# Reading a nanobody interface on a YafO family toxin

A phenylalanine on one of the target's helices sits in the middle of our site, with hydrophobic neighbors around it and charged residues toward the edges. The target is a YafO family toxin from a type II toxin-antitoxin system of Glaesserella parasuis, and the binder is a nanobody (VHH). All structures and binding effects here are computed estimates, untested by experiment.

Target sequence: MVEIYLSPFVIMTDGLAKLINDLMLLEQSMGHFRPDTIGNWGAFEENPRAMLALVKKVHVAVSNEDFERWKKKTGQNRKSDNYLIYTKHELEENTFLILDFITPDAHQKIKSKLSDIVLFAEIFQNCHSAKIAEHFRRFEEIK

Starting nanobody: EVQLVESGGGVVQPGGSLRLSCVASRITFSQSVFAWYRQTPGNQRDWLATIFATGATEYADSVKGRFTVSRDNAKNTVYLQMNSLRPEDTALYYCRDFNSRYWGQGTLVTVSS

In silico complex, binder last:
Amino acid sequence: MVEIYLSPFVIMTDGLAKLINDLMLLEQSMGHFRPDTIGNWGAFEENPRAMLALVKKVHVAVSNEDFERWKKKTGQNRKSDNYLIYTKHELEENTFLILDFITPDAHQKIKSKLSDIVLFAEIFQNCHSAKIAEHFRRFEEIK
Amino acid sequence: EVQLVESGGGVVQPGGSLRLSCVASRITFSQSVFAWYRQTPGNQRDWLATIFATGATEYADSVKGRFTVSRDNAKNTVYLQMNSLRPEDTALYYCRDFNSRYWGQGTLVTVSS
């Protein structure tokens, strides 16, 4: 029973919907099931506000070139320039906010986007579940 | 291209009130999330308030209870009602559309005796 919400930066596509579902499989399995689209999993450790708001990123494979580069790599060694950025609510069980999907050149583009991302993560973390639904659109409707 | 135009700034005495407007064009206004920020010289822009597409609002602690953000979808306008103004509220005030990430040009508020 996973609740997934979307920030205003997220533009849904069928491709992104699959990536979100794959991310939830990783999260719900506590890492035991790692889809082939999901690679390096990390935080923004040099940003104290992002750390406090529990902002995380995963590198994702989106192009044939990404998958080709990943063929001989596993887990944290699978790096790309496509970031799916999210946070898990600390207090509301199994509740997530998808903050942004940055592609291509995510490593460069994130620098100008991170402060906005953190603002919405902070708002989300300080909300109870009913308030979250007032602020953010739900993902669940798309399966 | 998205355009955001702030207005309503001016000089006001401490304890006074002012209402800022931000008129947006070339966006789907009713679906957009807007915020107000302010900036003093030599400092980064400080977030003040966000209004969501549903009309729900969030405020920074420094302005909660004194400032009210609202929207009029028919006029494509976001407002910031500022009450009980203090000298430390003196700043350039910006509105921002989070969906496009665009900023307005800013409107100056000066609170002084």
């Amino acid at each position: 029973m996973v609740e997934i919400y979307l920030s205003p930066f997220v533009i849904m596509t069928d491709g992104l919907a699959k990536l979100i579902n794959d991310l939830m499989l990783l999260e719900q399995s506590m890492g035991h099931f790692r889809p082939d689209t999901i690679g390096n999993w990390g935080a923004f450790e040099e940003n104290p506000r992002a750390m406090l708001a529990l902002v995380k990123k995963v590198h994702v494979a989106v192009s044939n070139e990404d998958f080709e580069r990943w063929k001989k790599k596993t887990g944290q060694n699978r790096k790309s320039d496509n970031y799916l950025i999210y946070t898990k609510h600390e207090l509301e069980e199994n509740t997530f906010l998808i903050l942004d999907f940055i592609t291509p050149d995510a490593h460069q583009k994130i620098k100008s986007k991170l402060s906005d991302i953190v603002l919405f993560a902070e708002i989300f973390q300080n909300c109870h579940s009913a308030k979250i639904a007032e602020h953010f659109r739900r993902f669940e409707e798309i399966k | 291209e998205v355009q955001l135009v702030e207005s309503g700034g001016g000089v006001v005495q401490p304890g006074g009130s002012l209402r800022l407007s931000c008129v947006a064009s070339r966006i789907t206004f009713s679906q957009s999330v807007f915020a107000w920020y302010r900036q003093t010289p030599g400092n980064q822009r400080d977030w003040l308030a966000t209004i969501f597409a549903t009309g729900a609002t969030e405020y920074a602690d420094s302005v909660k209870g004194r400032f009210t953000v609202s929207r009029d979808n028919a006029k494509n306008t976001v407002y910031l009602q500022m009450n009980s103004l203090r000298p430390e509220d003196t700043a350039l005030y910006y509105c921002r559309d989070f969906n496009s990430r665009y900023w307005g040009q800013g409107t100056l508020v000066t609170v002084s005796s």

Numbering runs sequentially along each chain, without an antibody scheme. The central phenylalanine is target F120, and at the start binder V33, F52 and F98 all rest against it. To one side lie target K131, E134 and H135, near CDR2; to the other lie target D100, K113 and D116, near CDR3. We compare each variant with the reference, the best design up to that point.

## 1. S32H

With S32H in place, the binder is predicted to outbind the starting design by a wide margin. Neither serine nor histidine at this CDR1 position keeps a steady contact with the target. Elsewhere, binder F98 gains contact with target P8. Histidine may help shape the binding loops, but the contacts do not explain so large a gain. S32H enters the reference.

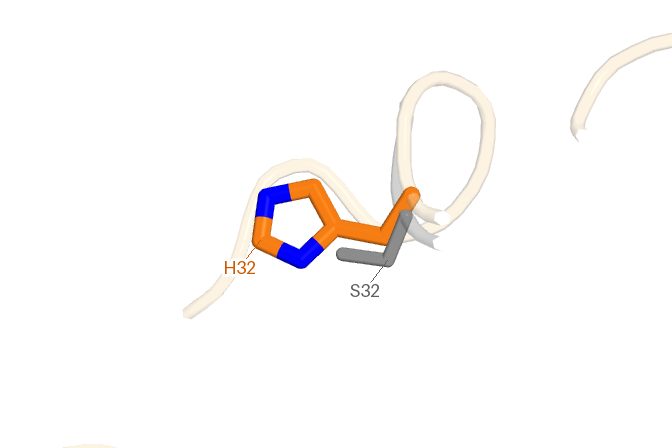
S32H, with no target residue near enough to draw; in the close-ups the old side chain is gray, the new one orange and target residues blue. Each close-up shows one of several predicted models, with close polar atoms joined by dashes; the description keeps to bonds found in a majority of the models.

## 2. E58A

The E58A mutant looks like a step backward in predicted binding. In the reference, this CDR2 glutamate lies against target I123 and H135, hydrogen bonds to H135 and forms a salt bridge with K131. Alanine keeps only the I123 contact. Binder A56 now touches target H135, and the backbone of binder T57 hydrogen bonds to it, but these apparently cannot replace the carboxylate. We keep E58.

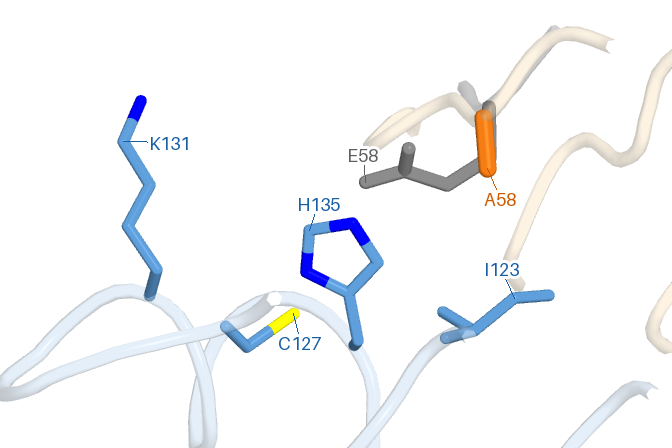
E58A beside target I123, C127, K131 and H135.

## 3. E58Y

If we introduce E58Y, the prediction is much looser binding. The model cannot place this variant reliably, so we have no new contacts to read. Tyrosine removes the charge that pairs with target K131 and puts a bulky ring beside I123 and H135, and either change could contribute. The reference stands.

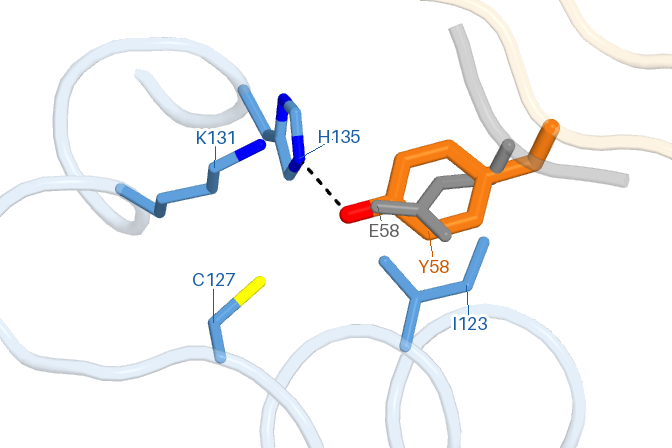
E58Y with target I123, C127, K131 and H135.

## 4. F52Y

With F52Y in place, the binder is expected to fall far short of the reference. The CDR2 phenylalanine nestles among target F120, I123, H135 and F136, whereas the tyrosine variant has no dependable binding arrangement. The only chemical difference is a hydroxyl at the ring's tip. Burying such a group without a partner is costly, which may be the trouble in this largely hydrophobic patch. F52 stays.

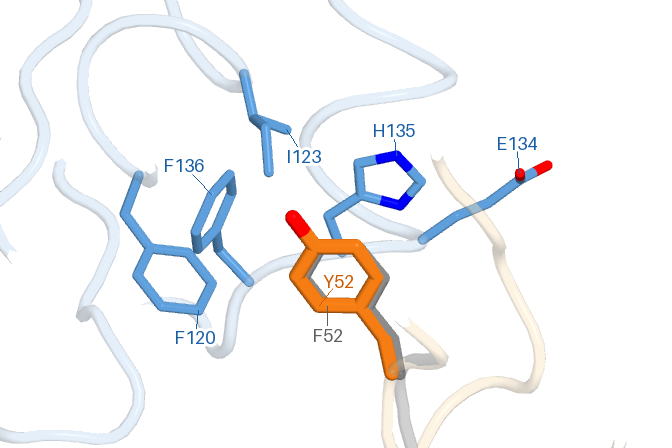
F52Y laid onto the earlier design's pose, among target F120, I123, E134, H135 and F136.

## 5. A56Y

The A56Y mutant looks like a large setback in modeled binding. Alanine at this CDR2 position touches target E134, and tyrosine reaches both E134 and H135. Binder T54 also gains contact with E134, while binder F98 loses target L119. Perhaps the ring shifts the binder enough to disturb its fit elsewhere. Notice that touching more of the target need not improve a design. We retain A56.

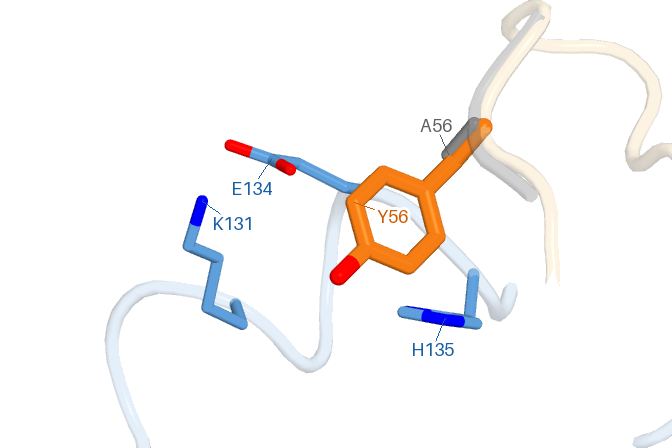
A56Y near target K131, E134 and H135.

## 6. V33F

If we introduce V33F, we expect far weaker binding. Valine in CDR1 contacts target P8 and F120, and phenylalanine contacts the same residues. The difference appears at binder F98, which loses target P8 and comes against D116. A reasonable inference is that the larger side chain crowds a space valine already fills and displaces its neighbor. V33 remains.

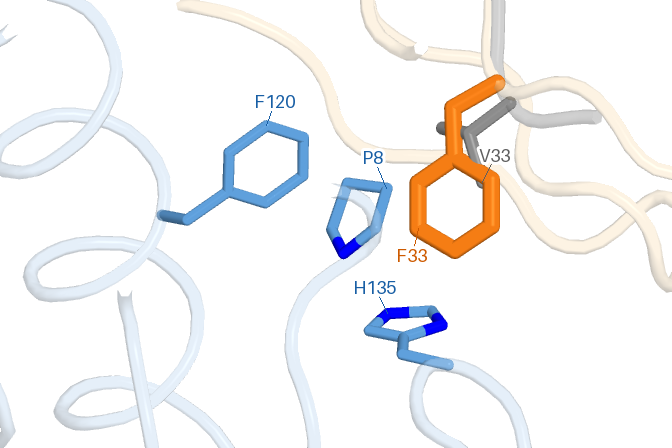
V33F alongside target P8, F120 and H135.

## 7. A53V

With A53V in place, the binder is predicted to outbind the reference. This CDR2 position has no lasting contact with the target before or after the edit. Next door, binder T54 gains packing against target E134. The branched valine may steady the loop, although that contact also appears with A56Y and so cannot be the whole explanation. The reference now carries S32H/A53V.

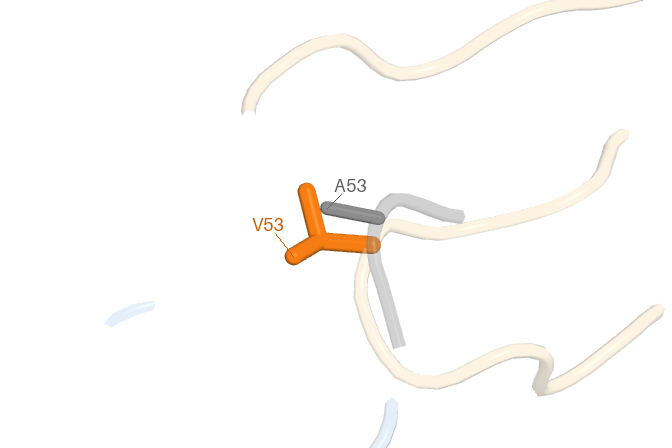
A53V, with no target residue close enough to be shown.

## 8. R96H

The R96H mutant looks like a loss for predicted affinity. Arginine at the base of CDR3 forms a salt bridge with target D116, and histidine makes a hydrogen bond to the same residue. Histidine is shorter and mostly uncharged at neutral pH, so the result suggests that this aspartate is better served by a full positive charge. We keep R96.

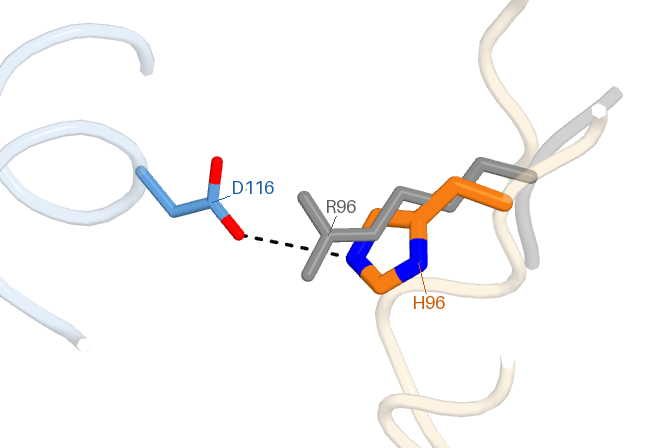
R96H facing target D116.

## 9. E58T

If we introduce E58T, the model gives looser binding. In the current reference, binder E58 rests against target I123 and H135 and hydrogen bonds to H135. Threonine only grazes these residues, and the hydrogen bond disappears. Being polar seems insufficient here: the side chain probably needs glutamate's reach and its carboxylate. The edit is dropped.

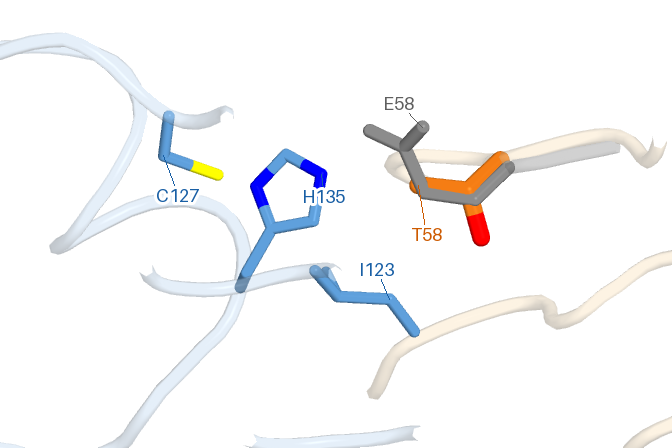
E58T next to target I123, C127 and H135.

## 10. F52Y

With F52Y in place, now on the S32H/A53V background, the binder is predicted to underperform the reference badly. Phenylalanine still contacts target F120, I123, H135 and F136, and the tyrosine variant again cannot be positioned with confidence. Valine at the adjacent binder position evidently does nothing to make the hydroxyl acceptable. The reference is unchanged.

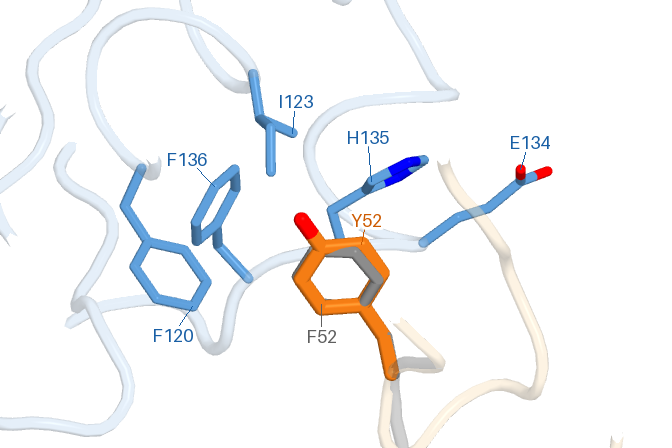
F52Y superimposed on the earlier design's pose, with target F120, I123, E134, H135 and F136.

## 11. F98I

The F98I mutant looks like an improvement in predicted binding. Phenylalanine in CDR3 contacts target P8, F9, L119 and F120. Isoleucine gives up L119 but holds the others, and binder T50 now meets target F120. The smaller side chain stays hydrophobic and may let the two surfaces settle closer around F120. We carry it forward, making the reference S32H/A53V/F98I.

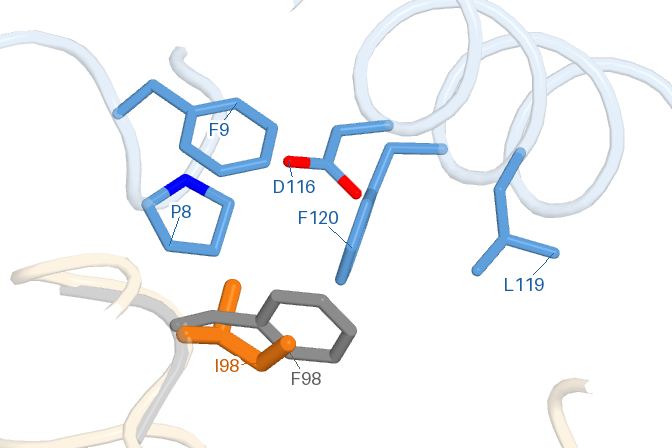
F98I among target P8, F9, D116, L119 and F120.

## 12. T50D

If we introduce T50D, the expectation is much looser binding. Threonine in CDR2 lies against target F120, while the aspartate variant yields no trustworthy model of the complex. A carboxylate pays heavily for leaving water, and an aromatic ring offers it little in return, so a buried charge is the likely problem. T50 stays.

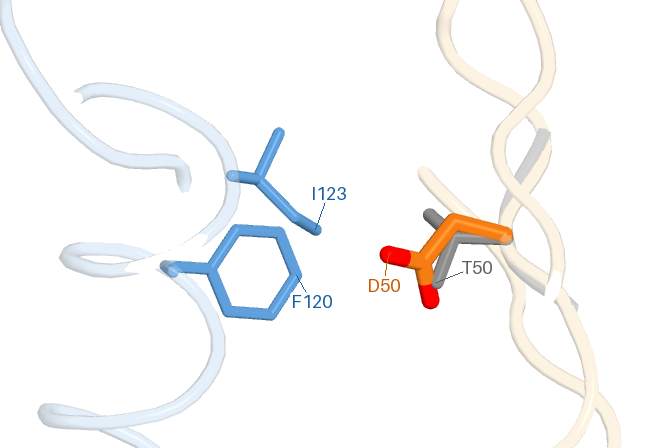
T50D placed on the earlier design's pose, beside target F120 and I123.

## 13. I98W

With I98W in place, the binder is computed to lag far behind the reference. Isoleucine contacts target P8, F9 and F120; tryptophan keeps P8 and F120, loses F9, and reaches L119 and I123. Meanwhile, binder T50 and F52 both lose target F120, and binder R101 loses its salt bridge to target D116.

The large indole seems to make its contacts at its neighbors' expense. At this position, predicted binding falls as size rises from isoleucine through phenylalanine to tryptophan. We keep I98.

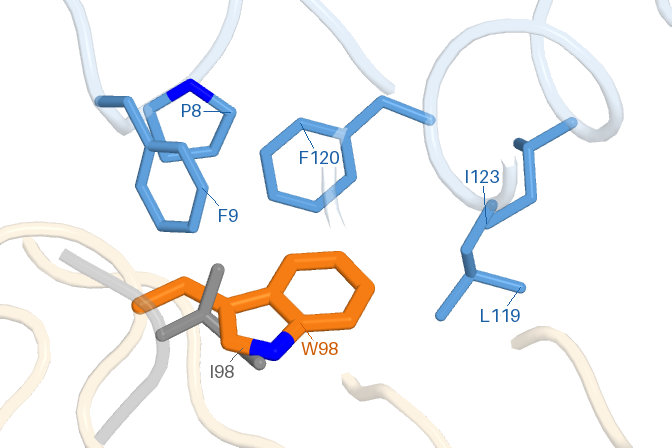
I98W with target P8, F9, L119, F120 and I123.

## 14. R101L

The R101L mutant looks like a long step backward in predicted binding. This CDR3 arginine lies against target F9 and K113 and forms salt bridges with target D100 and D116. Leucine retains only F9, and binder T50 also loses target F120. The edit does remove a close approach of like charges at target K113, but the salt bridges appear to be worth much more than that relief. R101 remains.

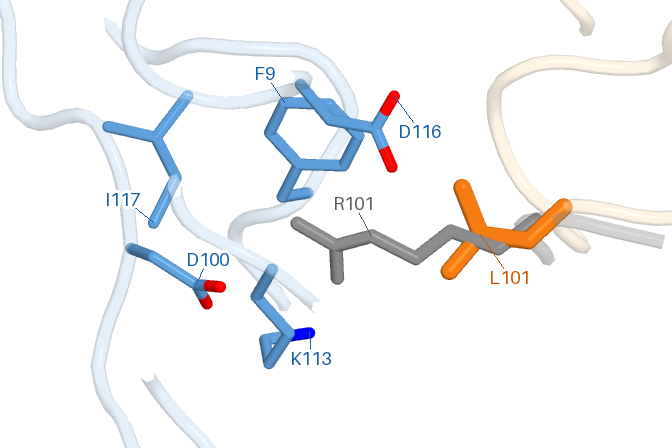
R101L near target F9, D100, K113, D116 and I117.

## 15. F52V

If we introduce F52V, the model points to far weaker binding. Where phenylalanine spans target F120, I123, H135 and F136, the valine variant finds no reliable placement. Valine is hydrophobic but short, and it probably leaves much of this patch unfilled. The reference holds.

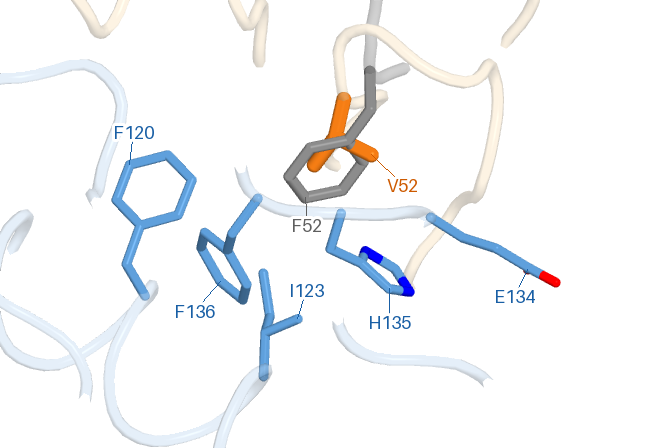
F52V amid target F120, I123, E134, H135 and F136.

## 16. F52I

With F52I in place, the binder is also predicted to trail the reference by a long way. Its position on the target is again uncertain, so we can only reason from chemistry. Isoleucine is a carbon larger than valine, yet lacks the flat ring that phenylalanine presents to target F120, H135 and F136. An edit that helps at binder position 98 does not transfer here, and F52 stays.

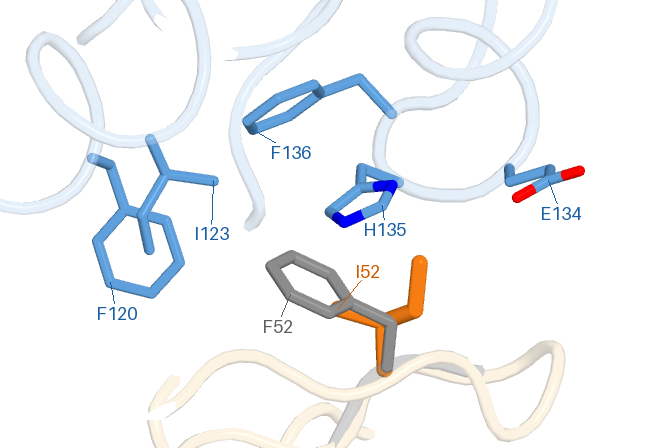
F52I overlaid on the earlier design's pose, with target F120, I123, E134, H135 and F136.

## 17. F52W

The F52W mutant looks like a step backward in modeled binding, though a smaller one than the other edits at this position. Tryptophan keeps target F120, I123 and H135 and adds a hydrogen bond to the H135 backbone, but loses F136. Binder W47, in the framework, gains target I123, while binder T54 loses its packing against target E134.

We infer that the patch prefers an aromatic ring and that phenylalanine fits it best. Since tryptophan is larger than tyrosine yet fares better, size alone cannot explain F52Y. We retain F52.

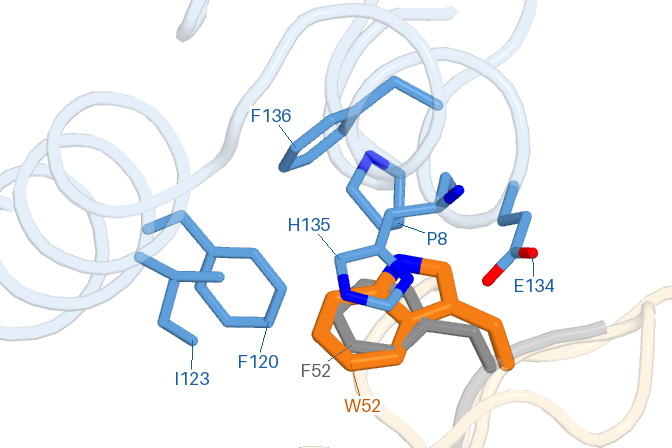
F52W among target P8, F120, I123, E134, H135 and F136.

## 18. E58Y

If we introduce E58Y on the S32H/A53V/F98I background, the prediction is much looser binding. This time there are contacts to read: tyrosine touches target I123 and hydrogen bonds to N126. It gives up glutamate's salt bridge with target K131 and all interaction with H135, and the new bond appears to be poor compensation. E58 stays.

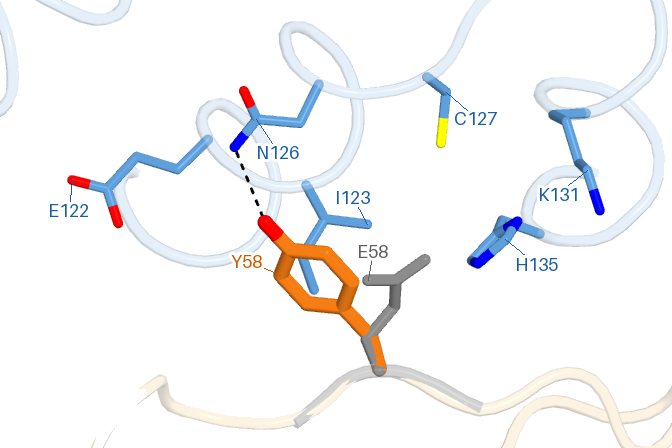
E58Y beside target E122, I123, N126, C127, K131 and H135.

## The resulting design

The best design overall is S32H/A53V/F98I. It is predicted to bind far better than the starting nanobody, and its interface is modeled with confidence.

Final nanobody: EVQLVESGGGVVQPGGSLRLSCVASRITFSQHVFAWYRQTPGNQRDWLATIFVTGATEYADSVKGRFTVSRDNAKNTVYLQMNSLRPEDTALYYCRDINSRYWGQGTLVTVSS

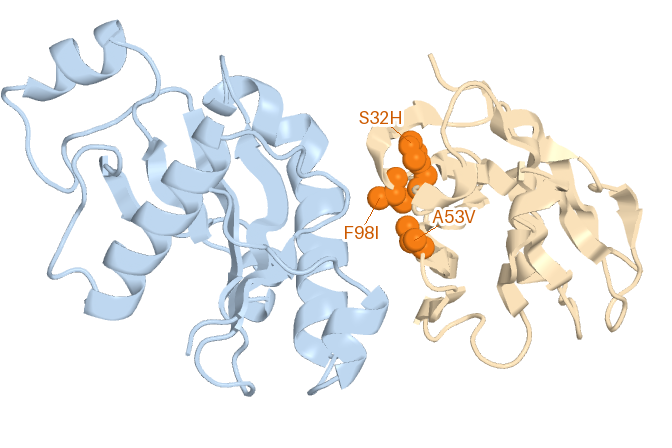
The whole final complex, with the target pale blue, the binder pale orange and side chains that differ from the start as orange spheres.

## What this target wants

The predictions favor a closely fitted hydrophobic center. Binder position 52 does best with phenylalanine against target F120, I123, H135 and F136, and position 98 with isoleucine against target P8, F9 and F120. Around them, the models prefer compact V33 and A56 and uncharged T50. Binder W47 covers target L119, and T54 hydrogen bonds to the backbone of target E134, though neither is varied here.

At the edges, the predictions favor long, complementary charges: binder E58 for target K131 and H135, binder R96 for target D116, and binder R101 for target D100 and D116. They also favor H32 and V53, which make no steady target contact and may work by shaping the loops.

The changes to avoid, by these predictions, are aromatic bulk at binder positions 33, 56 and 58, tryptophan at 98, a negative charge against target F120, a hydroxyl-tipped ring or aliphatic side chain at 52, and the loss of the charged partners at the edges.